# Substitutions in a nanobody against flavoredoxin Flr

The target, flavoredoxin Flr from Bacillales: MEQQLRNTEDHEPKNQMPVAFLEQMELATDWLHRRGAFLTTKDKEEINTMTIAWGSIGFLFGKPTLTVMVRKSRHTTQLLQASKEFTVSVPFSEDMGEKLFACGTQSGRTVDKISTCQLTLADSQVIDTPVIGDCERYYECKVIVAQEITAPVLSEEIRQEHVIADDPYYCYIGEIVHC

The starting nanobody: QVQLQESGGGLVQPGGSLRLSCAASGFTFSSYWMYWVRQAPEKGLEWVSTITEDSSITYYKDSVKGRFTVSRDNAKNTLYLQMNSLKPEDAAQYYCAKDKTLGRSDFGDIEETIYRGQGTQVTVSS

Folding the sequences together gives this model.
Amino acid sequence: MEQQLRNTEDHEPKNQMPVAFLEQMELATDWLHRRGAFLTTKDKEEINTMTIAWGSIGFLFGKPTLTVMVRKSRHTTQLLQASKEFTVSVPFSEDMGEKLFACGTQSGRTVDKISTCQLTLADSQVIDTPVIGDCERYYECKVIVAQEITAPVLSEEIRQEHVIADDPYYCYIGEIVHC
Amino acid sequence: QVQLQESGGGLVQPGGSLRLSCAASGFTFSSYWMYWVRQAPEKGLEWVSTITEDSSITYYKDSVKGRFTVSRDNAKNTLYLQMNSLKPEDAAQYYCAKDKTLGRSDFGDIEETIYRGQGTQVTVSS
């Protein structure tokens, strides 16, 4: 919490946003689009983890942000609407990437699959929602935008490829509060 | 409509080989990651292998790593699984699969998150 004292007023902008979210952003984005990451949500005692392979890291509303998309039907959506928190855990290792796919494609409850896949739930630094331990990069997020993406707002190509009747995506923009 | 047609299964002796094929239509095959999954009698659906849209990354279940090779030919809209050194525990109905439109399953419900074909039976003689 202690501020640097050496003539900071005119040397640096007082309202400059933290740059921590930029660290390893290229690698994290590569994982989000090619290899996947864990999206974890918690409401009260219920924890759910799913794999994602879409996402973006950016800067909106004057805040570092991480955007995810989740189908309305996914259990994750219910927990997000209640808690308004999520974490994204990015493995950065090929071994963990294989676990991400192995666990994400097997039948079973999240609790059982975390145990059988030798994954670990770990405490977050700031929010109540845990992370998937043994990853290399963690984003703790508070939801600032939750928006259902309806077919009319999509381009024709995207509409043809990604719309399932009665199961639209929700776009969740989260403020990165720790990473 | 998404259509996935598996073929190439059959009866093989332990240690033998088979090559499965999956003809895909009704979607832009080259834009999707593809999967092989399998189901043995009285067991749930089990993931076997994943391949990215451009074949740059492949993943395998530990028990098949080194014996199975997934590949794809985007010009022919076809997914392949080369299975070598087959074991009795590999006997199952094998399915070609894709995610319904996006991404990955919740840890709880793979059958609701993928499209799969009718499958092709692999039997390894005892």

The site combines basic side chains (R34, R35, R71, R74, K113), acidic ones (E98, E161), the rings of W54 and F101, and a strand through T51. The starting nanobody sets CDR2 beside target R34, R35 and F101, and runs CDR3 along the strand.

All structures and outcomes here are computed, not measured. Each round modifies the incumbent, the best design so far, and substitutions carry forward only where stated. Numbering is sequential along each chain, and residues below belong to the binder unless assigned to the target.

## Round 1: S105G

S105G leaves predicted binding about the same. S105 makes a backbone hydrogen bond with target T51, while glycine has no stable contact, so that bond appears dispensable in this pose.

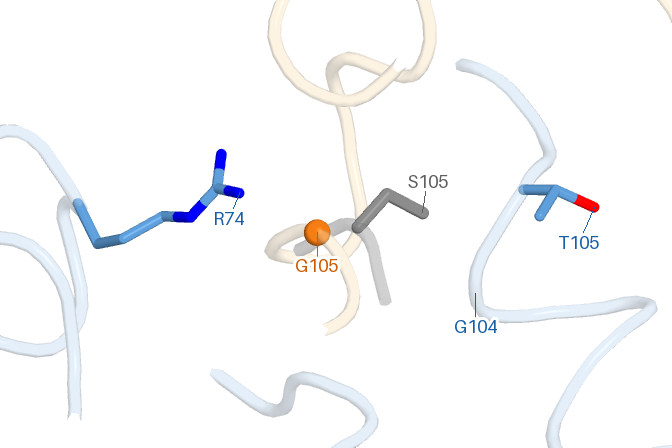
S105G near target R74, G104 and T105, with the old side chain gray, the new orange and target residues blue. In every panel, a dashed line is a polar contact in that particular model; the discussion ignores those that don't recur across predictions.

## Round 2: I57Q

With I57Q in place, predicted binding falls. I57 lies against target R35, and the variant cannot be placed reliably. A hydrophobic side chain may suit the arginine's aliphatic stem better than a polar amide does.

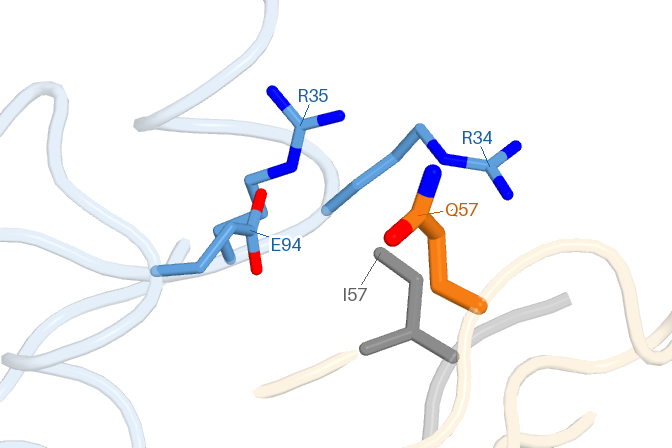
I57Q beside target R34, R35 and E94.

## Round 3: S56D+I110Q

The S56D+I110Q variant is predicted to perform worse than the incumbent. S56 hydrogen-bonds to target R34, and I110 rests on target T105 and Q106. No dependable pose emerges for the variant, and disturbing either contact could be responsible.

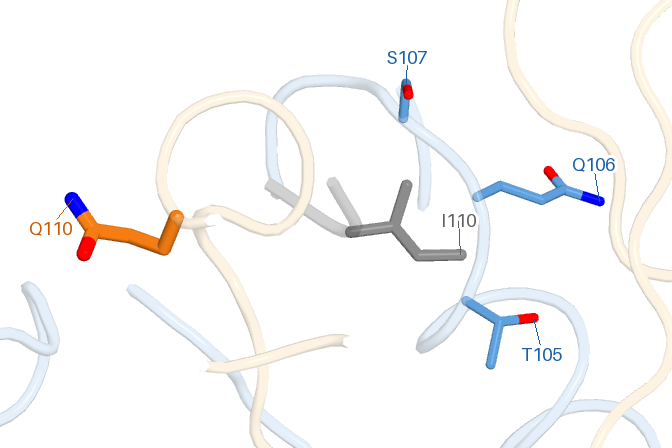
I110Q, overlaid on the incumbent's pose, near target T105, Q106 and S107.

## Round 4: E111D+E112D

Modelled binding holds steady under E111D+E112D. Neither glutamate has a persistent contact, and D112 only grazes target R74. Nearby, CDR3 gains backbone hydrogen bonds to target A53 and W54 but loses D106's packing against target R74, with no net benefit.

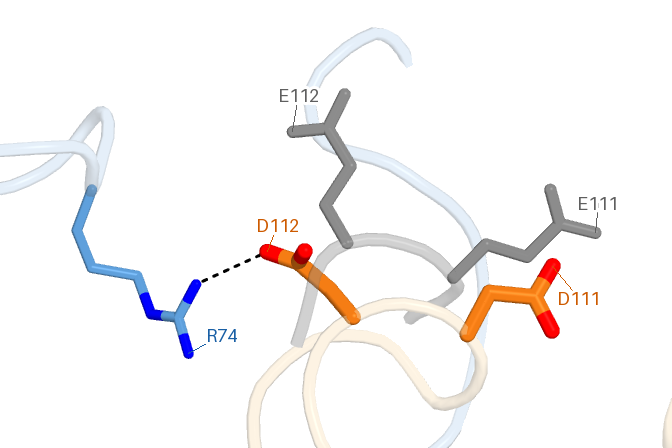
E111D+E112D with target R74.

## Round 5: T50D+R104K

For T50D+R104K, the predicted consequence is weaker binding. T50 contacts target F101, while R104 skims target T51 to A53. The variant's placement is uncertain, but a carboxylate against a phenyl ring is a plausible liability.

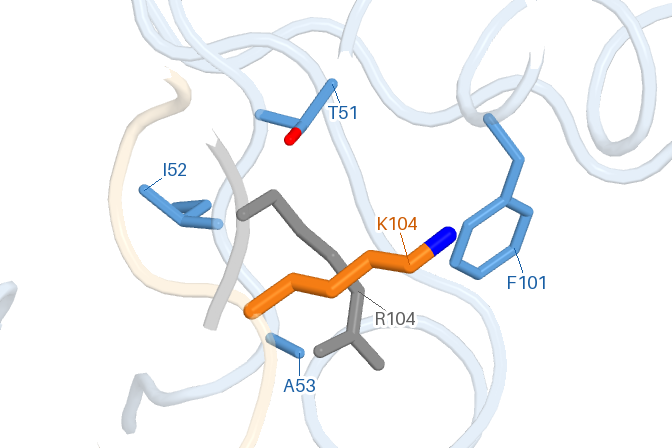
R104K, overlaid on the incumbent's pose, near target T51, I52 and A53.

## Round 6: Y59F+G108A

With Y59F+G108A, computed binding drops. Y59 covers target G97, E98 and F101, and binder G108 lightly touches target G108 and K113. Without a reliable pose, the missing hydroxyl and the added methyl both remain possible causes.

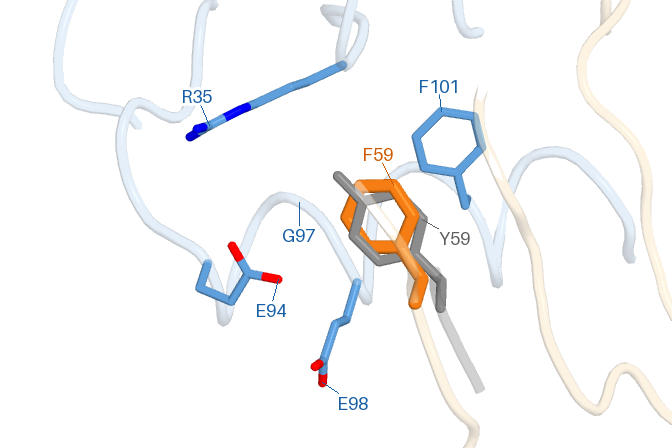
Y59F among target R35, G97, E98 and F101.

## Round 7: T101R+R104K

T101R+R104K fares worse than the incumbent in prediction, with no well-defined pose. T101 hydrogen-bonds to target R71 and Y169. Arginine there would bring bulk and like charge toward target R71, although changing the lightly engaged R104 may also matter.

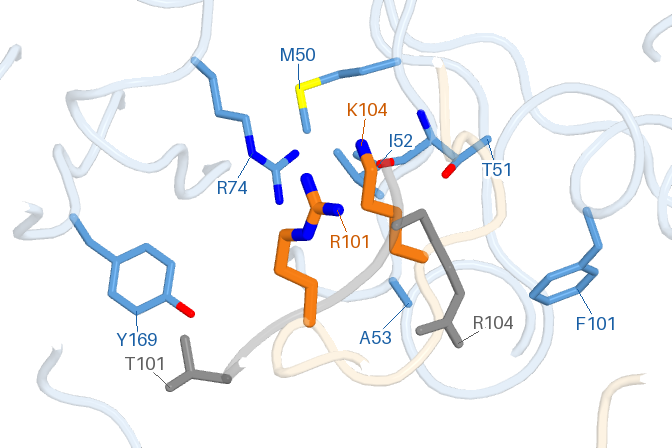
T101R+R104K, overlaid on the incumbent's pose, near target T51, A53, R74 and Y169.

## Round 8: Y59F+R104Y

Predicted binding deteriorates under Y59F+R104Y. The pair removes a hydroxyl near target G97 and E98 and replaces a flexible cation near target I52 with a rigid ring. The resulting complex is too uncertain to separate these effects.

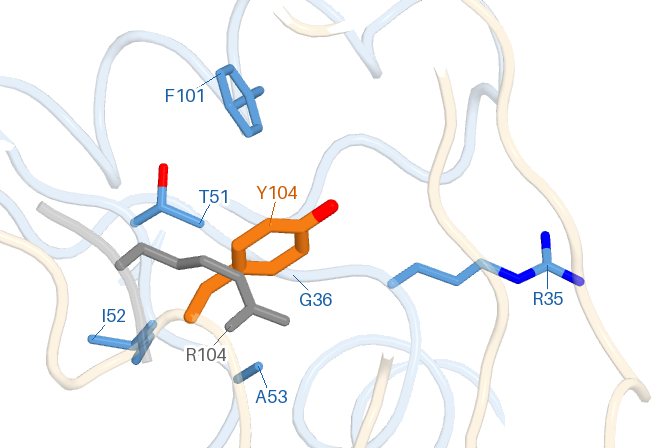
R104Y near target R35, I52, A53 and F101.

## Round 9: T50V+F107I

T50V+F107I has little consequence for modelled binding. Valine, similar in shape to threonine, keeps the contact with target F101. F107 reaches target F38, T49, T51, C103, G104 and K113, whereas I107 sits against target T51, G104 and T105, its backbone pairing moving from T49 to T51. The aromatic ring seems inessential.

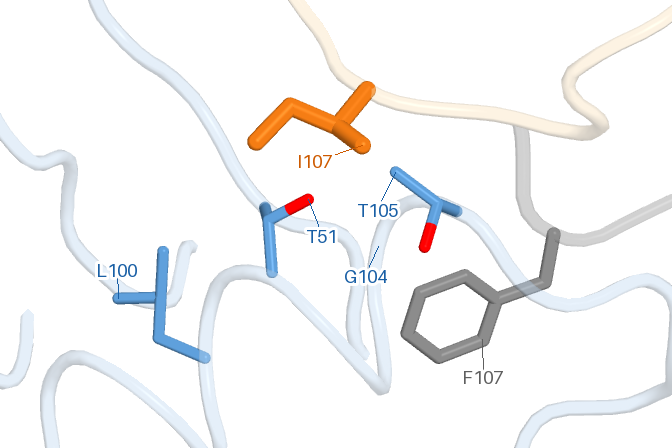
F107I near target T51, G104 and T105, with the old binder overlaid on the new pose.

## Round 10: Y32F+S56R

With Y32F+S56R in place, expected binding falls and the pose becomes unreliable. Phenylalanine lacks the hydroxyl that Y32 can offer its hydrogen-bond partner, target E161. Arginine at 56 would confront serine's partner, target R34, with like charge. Either could be costly.

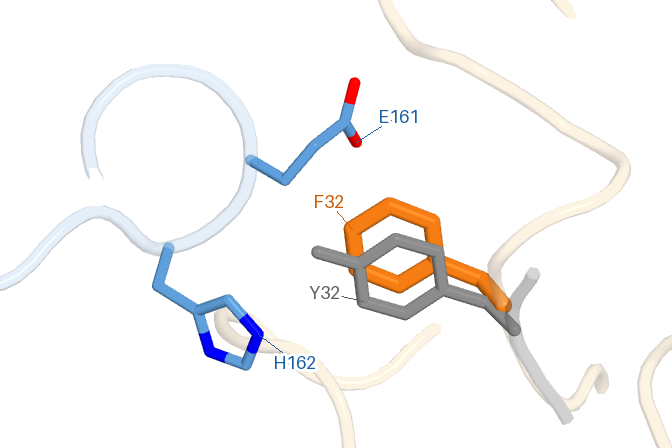
Y32F beside target E161 and H162.

## Round 11: T50F+Y59F

The T50F+Y59F variant is computed to bind less well than the incumbent. Both original residues touch target F101, and no clear pose survives their replacement. A ring at 50 may crowd this patch, but the lost hydroxyl at 59 could also contribute.

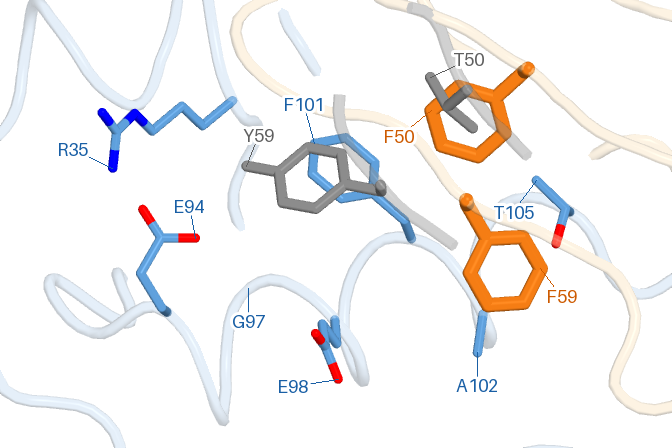
T50F+Y59F around target G97, E98, F101 and T105.

## Round 12: Y59D+I110V

Modelled binding declines under Y59D+I110V, and the new contacts cannot be established. Aspartate replaces a ring lying against target E98 with a potentially repulsive charge, while valine offers less surface to target T105 and Q106.

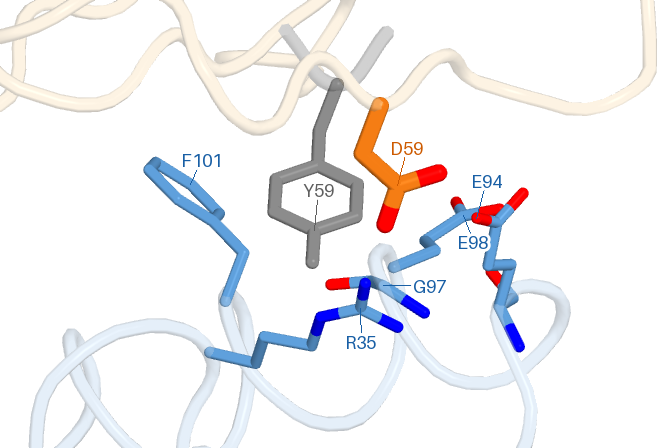
Y59D among target E94, G97, E98 and F101.

## Round 13: F107E

The consequence of F107E is a large improvement in predicted binding, and the variant becomes the incumbent. The pose shifts, taking residue 107 away from target F38 and C103. Glutamate forms a salt bridge with target K113, lies against target M50 and R74, and hydrogen-bonds to target N48, T76 and the backbone of H75 and T76.

These donors probably repay the cost of desolvating a carboxylate, through bonds that neither a phenylalanine nor an isoleucine side chain can make. Elsewhere, V37 gains contact with target F101 as W33 loses it.

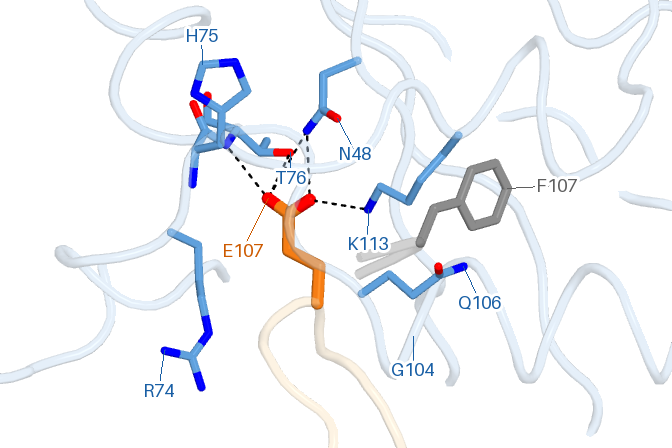
F107E near target N48, R74, H75, T76 and K113, with the old binder overlaid on the new pose.

## Round 14: G103D+S105G

With G103D+S105G, predicted binding rises sharply, and both join F107E in the incumbent. G103 only brushes target A53 and W54, but D103 forms a salt bridge with target R71, hydrogen-bonds to target Y169 and rests against target W54. Glycine at 105 gives up serine's hydrogen bonds to the backbone of target A53 and W54.

The contacts suggest that aspartate supplies the gain. However, S105G was tested alone only before the pose shifted, and its flexibility may now help.

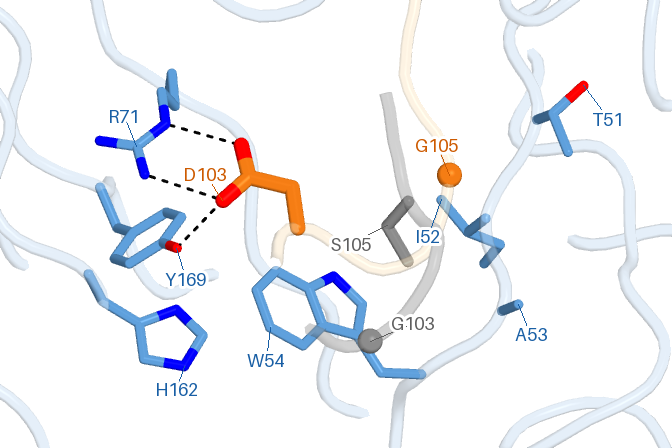
G103D+S105G near target A53, W54, R71 and Y169.

## Round 15: L102K

L102K performs worse than the incumbent in the prediction. Lysine keeps leucine's contact with target E161 and adds a salt bridge to it. Meanwhile, K65 loses its salt bridge to target D95, and D109 its hydrogen bond to target T110. These losses may outweigh the new ion pair.

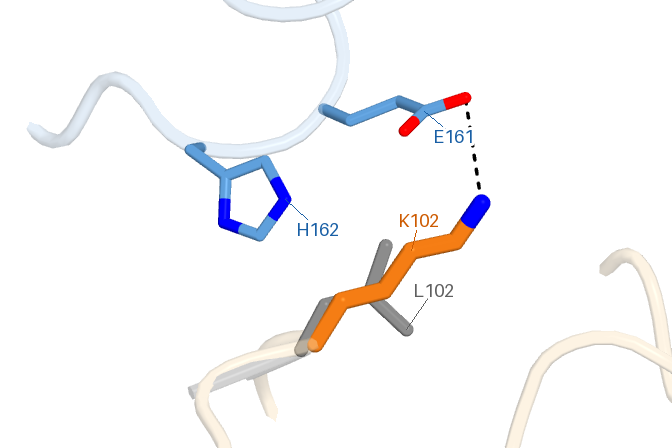
L102K beside target E161 and H162.

## Round 16: Y59F+D106G

Computed binding deteriorates greatly under Y59F+D106G. F59 preserves tyrosine's packing but loses its hydrogen bond to the backbone of target R35. G106 keeps the backbone pairing with target T51 but loses aspartate's salt bridge to target R74. Both polar contacts may matter, though their shares are unknown.

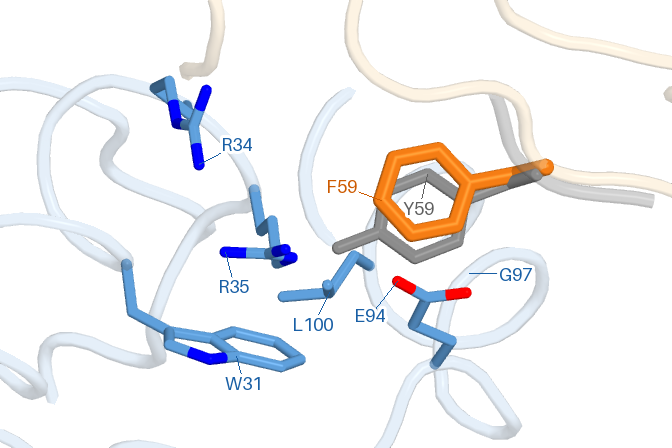
Y59F near target R35, E94 and G97.

## Round 17: E107A+I114L

E107A+I114L brings a large loss of predicted binding. Alanine cannot maintain glutamate's network with target N48, T76 and K113, the pose shifts, and D103 loses its salt bridge to target R71. L114 meets target F101 and T105 more fully than isoleucine does. Removing the carboxylate is the likelier cause, but it is not tested alone.

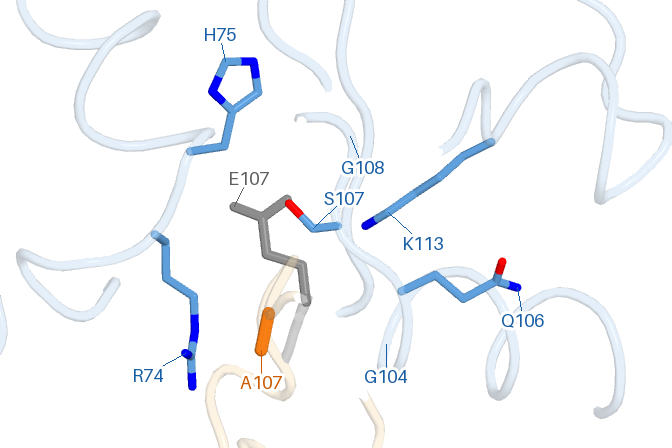
E107A near target R74, Q106, S107 and K113.

## Round 18: I114T

With I114T in place, modelled binding falls steeply. I114 makes only glancing contact with target F101 and T105, and threonine makes none that lasts. W33, T50 and Y59 gain contact with target F101, while packing against target R35, A53 and G97 is partly lost. The small local change does not explain so large an effect.

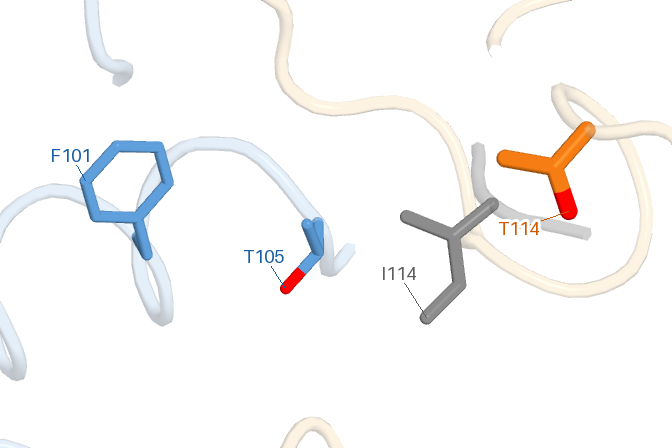
I114T beside target F101 and T105.

## The resulting design

The best design is G103D+S105G+F107E, predicted to bind far better than the starting nanobody, with a confidently modelled interface.

Its sequence: QVQLQESGGGLVQPGGSLRLSCAASGFTFSSYWMYWVRQAPEKGLEWVSTITEDSSITYYKDSVKGRFTVSRDNAKNTLYLQMNSLKPEDAAQYYCAKDKTLDRGDEGDIEETIYRGQGTQVTVSS

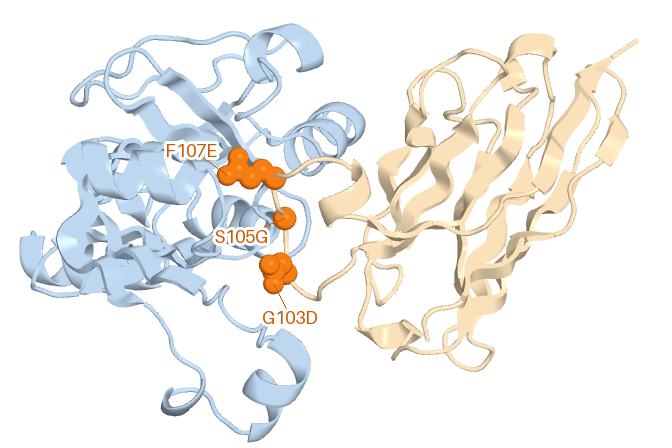
The final complex, with the target pale blue, the binder pale orange and the substituted side chains of G103D+S105G+F107E as orange spheres.

## What the target asks of a binder

The predictions favor CDR3 carboxylates that meet both a positive charge and hydrogen-bond donors. The clearest case is E107, with target K113, N48 and T76. D103, introduced together with glycine at 105, similarly engages target R71 and Y169, while D106 pairs with target R74.

Around these, the predictions favor retaining hydrophobic side chains at 57, 102 and 114, where single polar substitutions all do worse. W47 and I110 help cover target F101. Tyrosine appears preferable at 59, although every test there includes a second substitution.

Paired substitutions also caution against charge or bulk at 50 and against placing like charges together. A new salt bridge alone is no assurance of better predicted binding, as L102K shows, so each should be weighed against the contacts lost elsewhere.